# Side-chain changes in a nanobody against a bacterial pyrophosphokinase

A tryptophan on a β-strand marks the site studied here on 2-amino-4-hydroxy-6-hydroxymethyldihydropteridine pyrophosphokinase, a folate-pathway enzyme from Pseudomonadota. The rest of the site mixes aliphatic and charged side chains from strands, helices and loops. All structures and effects described here are predictions from a structural model, plausible but not verified by measurement.

Target sequence: MLLIGIGANLPDREGRMPRHSVTAAIERLRTASSWSVDAVSRLWETAPVPISDQPWYVNAVVAAKTTLGVGEILNSLHDIENDFGRTRNRRWEARILDLDLLAHGPLVCGRDQLREPVVPHPRLAERAFVLLPLAEVAPGWRHPATGETVEAMIARLDPGQICRPLEA

Starting nanobody (VHH, 119 residues): QVQLVESGGGLVQPGGSLRLSCAASGRIDEYQWINWVRQPPGKGLEWVSGIYLAIDLKTYADSVEGRFTIIRDNDKKMVYLQMTSLKTEDTAVYYCARTWLGRGHFEYEGQGTQVTVSS

Modelled complex:
Amino acid sequence: MLLIGIGANLPDREGRMPRHSVTAAIERLRTASSWSVDAVSRLWETAPVPISDQPWYVNAVVAAKTTLGVGEILNSLHDIENDFGRTRNRRWEARILDLDLLAHGPLVCGRDQLREPVVPHPRLAERAFVLLPLAEVAPGWRHPATGETVEAMIARLDPGQICRPLEA
Amino acid sequence: QVQLVESGGGLVQPGGSLRLSCAASGRIDEYQWINWVRQPPGKGLEWVSGIYLAIDLKTYADSVEGRFTIIRDNDKKMVYLQMTSLKTEDTAVYYCARTWLGRGHFEYEGQGTQVTVSS
Repeated sequence: MLLIGIGANLPDREGRMPRHSVTAAIERLRTASSWSVDAVSRLWETAPVPISDQPWYVNAVVAAKTTLGVGEILNSLHDIENDFGRTRNRRWEARILDLDLLAHGPLVCGRDQLREPVVPHPRLAERAFVLLPLAEVAPGWRHPATGETVEAMIARLDPGQICRPLEA
Repeated sequence: QVQLVESGGGLVQPGGSLRLSCAASGRIDEYQWINWVRQPPGKGLEWVSGIYLAIDLKTYADSVEGRFTIIRDNDKKMVYLQMTSLKTEDTAVYYCARTWLGRGHFEYEGQGTQVTVSS
């Protein structure tokens, strides 16, 4: 099972809100030849931590099947991110869309090496905006390195995070 | 909009038992937690127990584990807190609340239900 995280917190170059970029990214993932999409979470919104005047994030998780290896998956995700482009964020340009490789089946790699991708994503177990949508698309999912279920990870999240479904 | 209403409080002696009820006015999102929180006299809110509805995953504060049981009755849209071996320090107003995280920000709408444990 391939798990992909989607995130945005900035308007696009046309001023459209992050929910537009996340929705468009989901459709791009559905049409890519790299994988077959099995499930898509609701859109979730997340307050910045610590709470501030920074924009809220919009996130989703996609579950898919692929025969591709990690390198090919990452290349496909980077190509999609690049197609969405960049925008100005106060002092620098930032990507409009972030696509994260969260997990790829039982694969565990890169934990003790800085040069290789870390799979599963190293901060997956700490982030409400990953775990809450992940539980929707992969109920009972076990982290391949720890054996912990997604529901158990949710139960121990830092309670200071504010994350909830974005209303349609 | 779903409302939660607490009931079942009362006066009991130490070592006694009591069952609190949390009634929901409608269907609750299965990816939510239902929590019991309490406010002892002159103190802030204290988390007691929670249930993650999708898989009925139950959690308890260390201070109540082994004495309290959270129970769901989906047919009646009810969540209960079965309390046993009650202690004077369990005296509080008890509220039920919905959250997206197991111990996140609590939103509660009811008046709560008073539990008094006294000789």

Numbering runs sequentially along each chain, not by an antibody scheme. In the binder's first loop, D29 forms a salt bridge with target R42, Y31 rests against target E136, and W33 covers target I154 and A155. Around the second loop, binder Y52, I55 and L57 gather at target E151. In the third loop, binder W100 lies against target W44, R164 and P165, L101 meets target L132 and Q161, and H105 touches target I162. The starting design serves as the current lead until a variant outranks it.

## The third and first loops

If L101W and R103F are made together, binding to the target is predicted to be far poorer. In the current lead, binder L101 fits against target L132 and Q161, while R103 only grazes target P159. The variant cannot be placed reliably, so its contacts are unknown. The added aromatic bulk may crowd this stretch of the target, but neither change is isolated, and both are dropped.

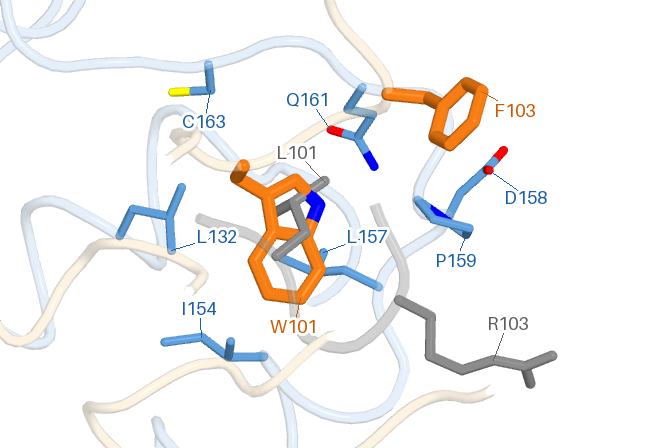
Binder changes L101W and R103F near target L132, L157, P159 and Q161, with old side chains in gray, new ones in orange and target residues in blue. Each close-up shows one of several predicted models, with close polar atoms joined by dashes; the text follows the consensus of the predictions, so the two can differ.

Introducing D29E into the binder leaves its predicted affinity about the same. The longer acid keeps the salt bridge with target R42 but brings its negative charge close to target E136. Elsewhere, binder Y31 moves from target E136 to E151, and binder Y52 gains target I154 and A155, while binder W33 loses target I154 and binder L57 loses target E151. These shifts may roughly cancel, and the current lead retains D29.

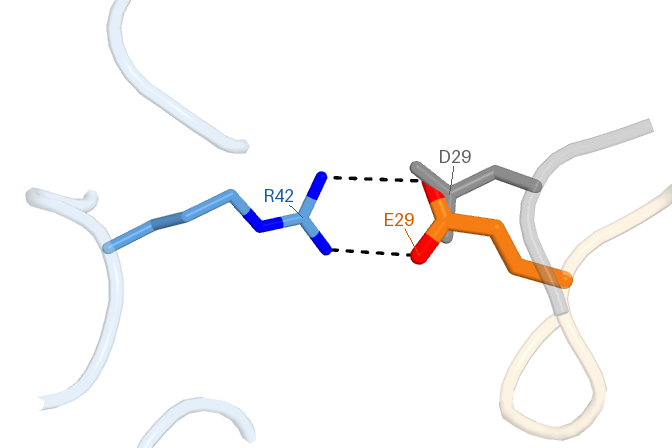
Binder change D29E beside target R42.

Should the binder carry Y31V and H105I, its affinity is expected to fall steeply. Branched aliphatic side chains replace the rings that lie against target E136 and I162, respectively, and no dependable binding geometry emerges. Valine may be too short to cover the surface that tyrosine reaches, although the pair does not show which change costs more. Neither is kept.

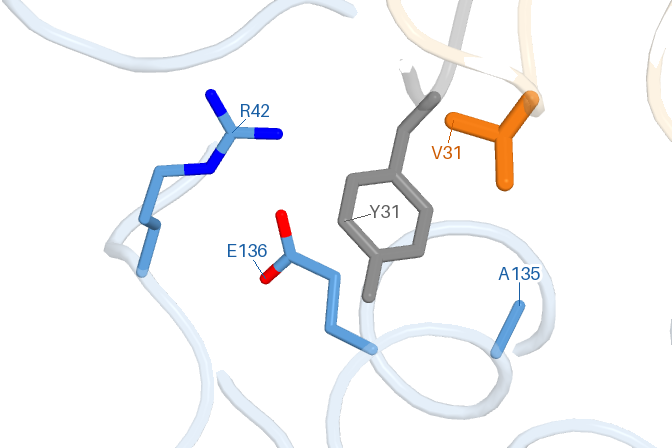
Binder change Y31V with target R42, A135 and E136.

## The target helix at I154 and A155 and the adjoining loop

The variant with W33I and Y52H is predicted to be a much weaker binder than the current lead. Binder W33 and Y52 normally meet the same target helix, the former at I154 and A155 and the latter at E151. With smaller side chains at both positions, the binder's placement becomes uncertain. Reduced coverage of the helix is a plausible cause, and the starting design remains the current lead.

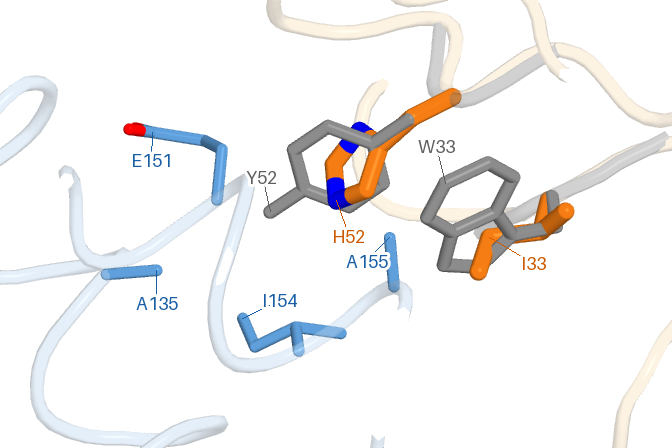
Binder changes W33I and Y52H, laid onto the earlier design's pose, with target A135, E151, I154 and A155.

Variant G102L, modelled against the target, shows a gain in affinity. Glycine at this third-loop position hardly reaches target I154, whereas leucine settles against target A155. Neighbouring binder L101 also gains target A128, although binder H105 leaves target I162. A side chain here probably fills space along the helix that glycine leaves empty, and it may also restrain the loop. This design becomes the current lead.

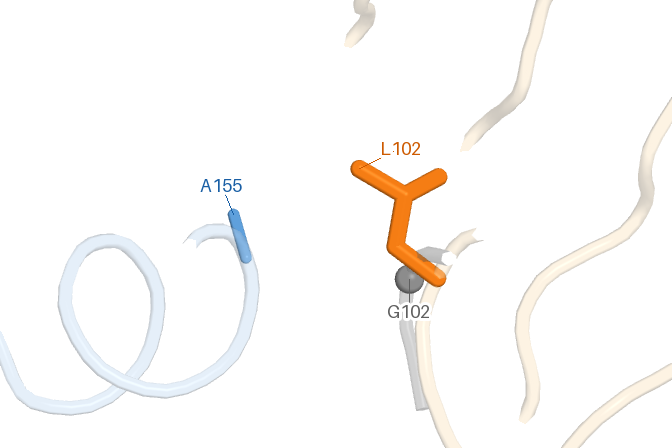
Binder change G102L beside target A155.

If L101Y is made, predicted binding is far poorer. In the current lead, binder L101 sits in a mostly nonpolar recess formed by target A128, L132, L157, P159 and Q161. Tyrosine hydrogen-bonds to the target backbone at D158 and Q161 but gives up A128 and P159, and binder W33 loses target I154. The new bonds apparently fail to compensate for the poorer fit of a long, flat ring, so L101 stays.

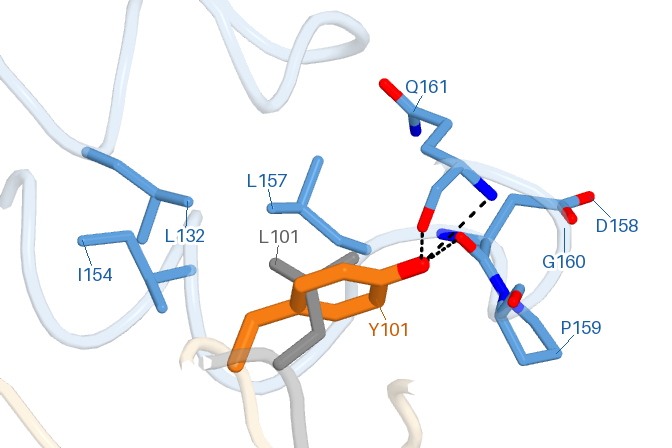
Binder change L101Y among target L132, I154 and the loop from L157 to Q161.

## The second loop and target E151

Introducing Y52L sharply lowers the binder's computed affinity. Tyrosine lies against target E151, which leucine scarcely reaches. Binder Y31 shifts from target E136 to A135 and E151, hydrogen-bonding to the latter, while binder W33 loses target I154 and binder L57 loses target E151. The ring at position 52 thus seems both to cover the glutamate and to keep its neighbours seated. The change is discarded.

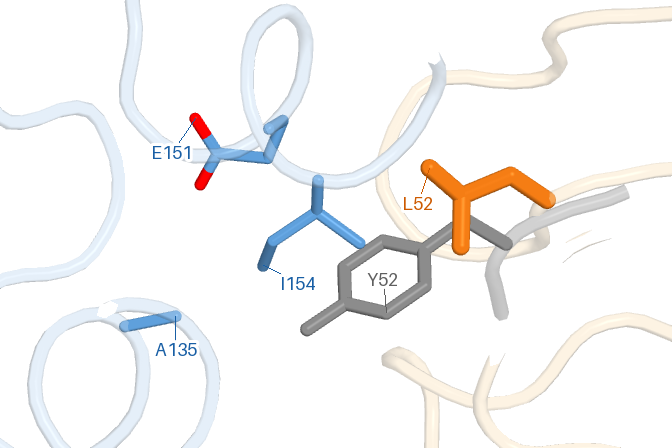
Binder change Y52L with target A135, E151 and I154.

Should the binder carry L57H, its affinity is predicted to fall. Leucine presses against target E151, whereas histidine makes only glancing contact with target E151 and A152. Although glutamate ends in a charge, its methylene groups offer nonpolar surface, which probably suits leucine better than a polar ring. The current lead keeps L57.

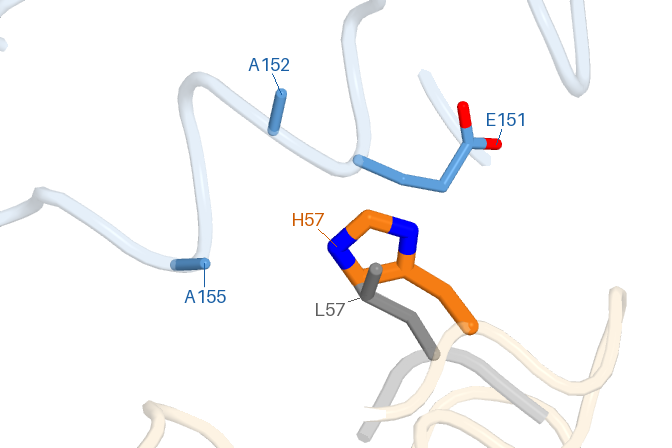
Binder change L57H with target E151, A152 and A155.

## The strand surface around target W44

The W100E variant is expected to bind far more weakly than the current lead. Binder W100 spans target W44, R164 and P165, whose aromatic ring, long side chain and proline ring all suit a broad indole. Glutamate could in principle pair with the arginine, but the variant has no reliable placement. The loss of nonpolar surface is the likely cause, and W100 is retained.

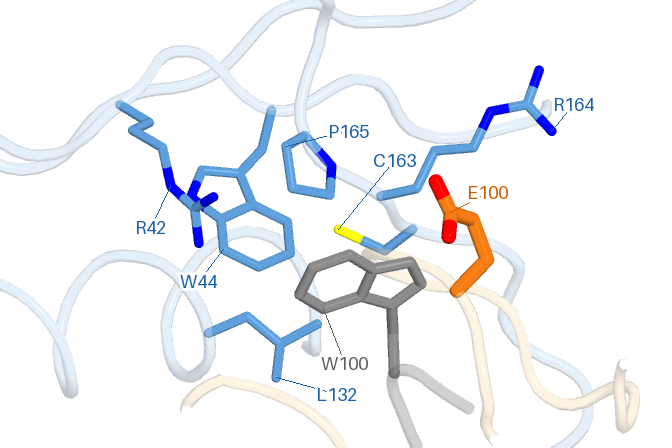
Binder change W100E, laid onto the earlier design's pose, with target R42, W44, R164 and P165.

Variant W100D with G104F shows a large loss in modelled affinity. A short acid replaces the indole on the target strands, and a bulky ring replaces a binder glycine that only brushes target P159. The resulting complex is too uncertain to yield contacts. The outcome is consistent with that of W100E, so it says little about G104F alone. Neither change is carried forward.

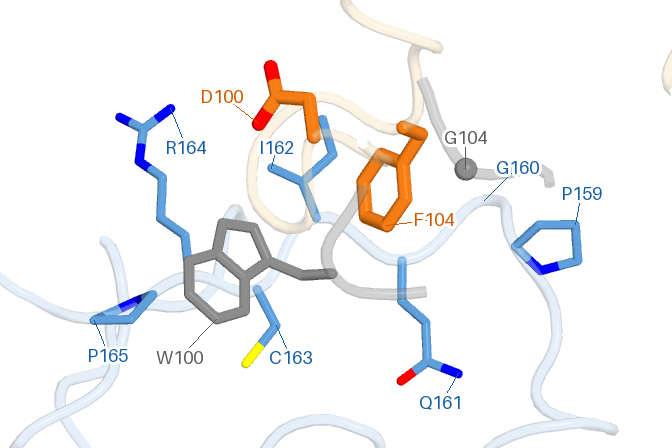
Binder changes W100D and G104F, laid onto the earlier design's pose, along target P159 to P165.

If W100Y and L102I are made, binding is expected to be poorer. Binder Y100 still meets target W44, R164 and P165, and binder I102 still meets target A155, so the contact partners do not explain the decline. The smaller ring or the β-branched isoleucine may fit less closely, but their effects cannot be separated. The current lead is unchanged.

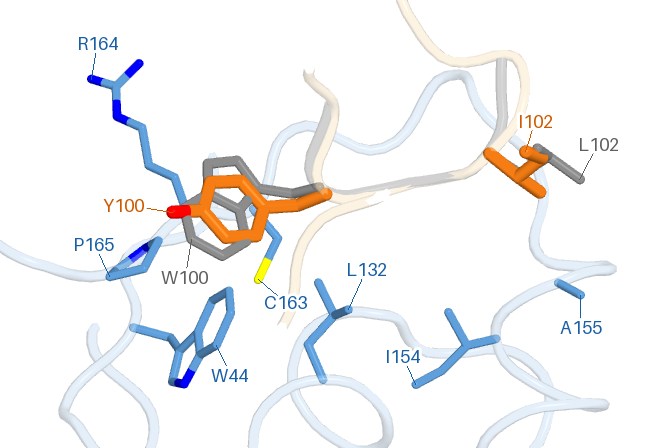
Binder changes W100Y and L102I with target W44, A155, R164 and P165.

Introducing W100F and L101Y greatly lowers predicted affinity. The original residues occupy the target's W44 surface and its recess between A128 and L157, and the variant finds no well-defined position on the target. Because L101Y alone already produces a large predicted loss, this design does not establish whether phenylalanine is tolerated at position 100. Both changes are set aside.

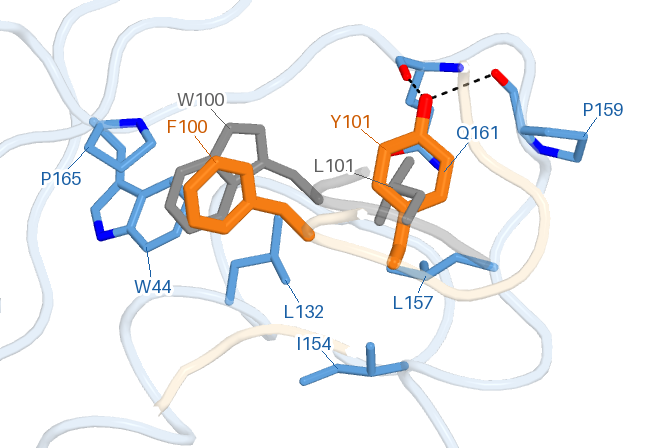
Binder changes W100F and L101Y with target W44, L132, L157, Q161 and P165.

## The helical face from target A135 to A155

Should the binder carry I55V, its affinity is predicted to rise. Valine, shorter by one carbon, maintains the second loop's contact with target E151, while binder L101 loses contact with target L132. These contacts do not account for the gain, though the smaller side chain may sit more easily against the helix. This design, carrying G102L and I55V, becomes the current lead.

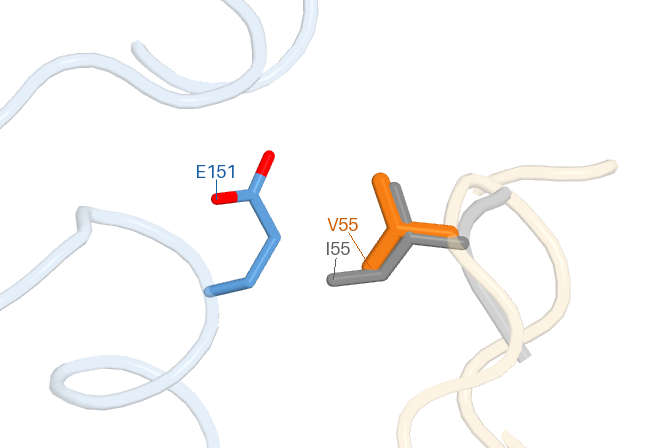
Binder change I55V beside target E151.

The W33V variant is modelled as a far weaker binder than the current lead. Binder W33 stretches across target I154 and A155, and with valine in its place no trustworthy arrangement of the complex is found. This single change isolates position 33, suggesting that hydrophobic character alone is insufficient without the reach and breadth of the indole. W33 remains.

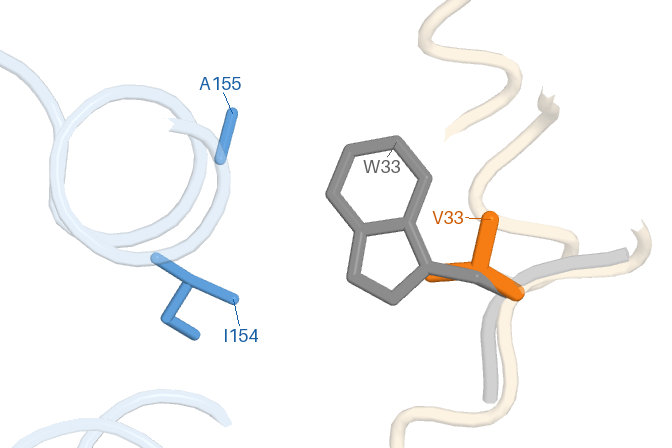
Binder change W33V, laid onto the earlier design's pose, with target I154 and A155.

Variant Y31N shows a large loss in computed affinity. Tyrosine rests on target E136, whereas asparagine only skims target R42, A135 and E136. In the third loop, binder L101 regains target L132 and loses target L157. A short polar side chain probably cannot replace the flat face that the ring presents to the helix, and the current lead keeps Y31.

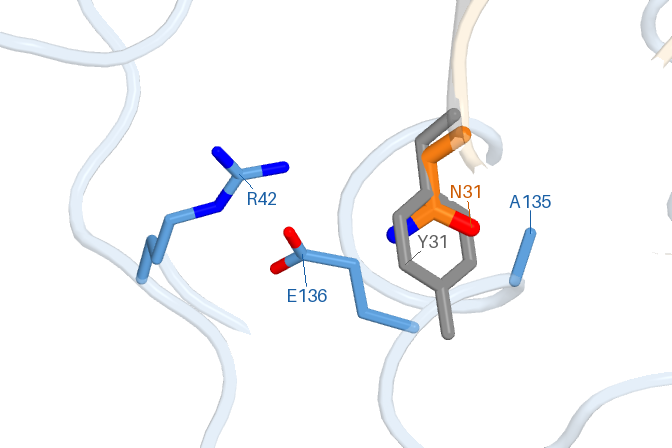
Binder change Y31N with target R42, A135 and E136.

If Y31F and L102N are made together, binding is predicted to be better. Binder F31 preserves the ring's contact with target E136 and adds target A135. Binder N102 stays against target A155, as leucine does, and also hydrogen-bonds to its backbone. Removing the hydroxyl may let the ring sit closer, and the amide may anchor the third loop, but neither change can take the credit alone. Both enter the current lead.

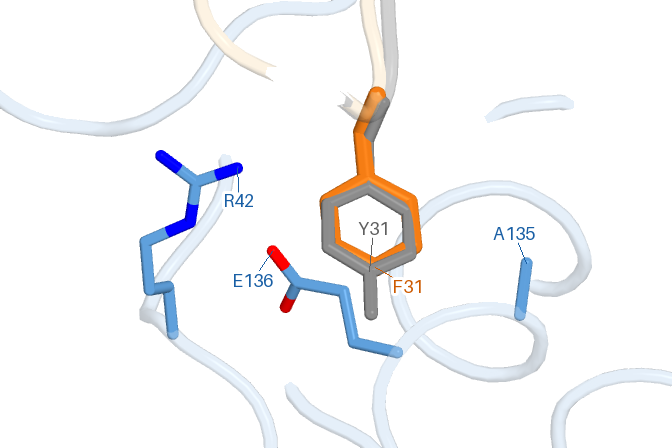
Binder change Y31F with target R42, A135 and E136.

## The interface as a whole

The best design overall carries Y31F, I55V and G102N relative to the start. It ranks far above the starting design in predicted binding, and its interface is modelled with confidence.

Final sequence: QVQLVESGGGLVQPGGSLRLSCAASGRIDEFQWINWVRQPPGKGLEWVSGIYLAVDLKTYADSVEGRFTIIRDNDKKMVYLQMTSLKTEDTAVYYCARTWLNRGHFEYEGQGTQVTVSS

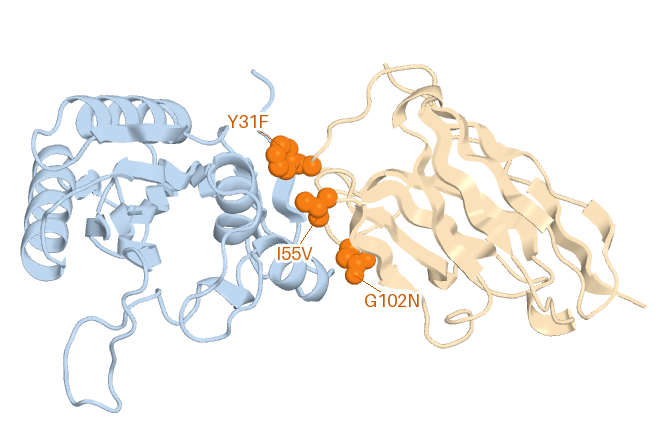
The whole final complex, with the target in pale blue, the binder in pale orange and side chains that differ from the start as orange spheres.

The predictions favor a binder that lays aromatic side chains across this site: W100 on target W44, R164 and P165, W33 on target I154 and A155, Y52 on target E151, and a ring at position 31 on target A135 and E136. Leucine is preferred to tyrosine at binder position 101, facing target A128 and L157. At binder position 102, the predictions favor a side chain that reaches target A155, with asparagine ranking best in combination with F31. Near target E151, they favor valine at binder position 55 and leucine at 57, while either acid at binder position 29 pairs with target R42.

The predictions disfavor replacing the aromatic residues with smaller aliphatic or polar ones, placing an acid at binder position 100, and putting a bulky ring at 101. Even beside the target's charged residues, they tend to reward close nonpolar contact, and added hydrogen bonds accompany a predicted gain only where that fit is preserved.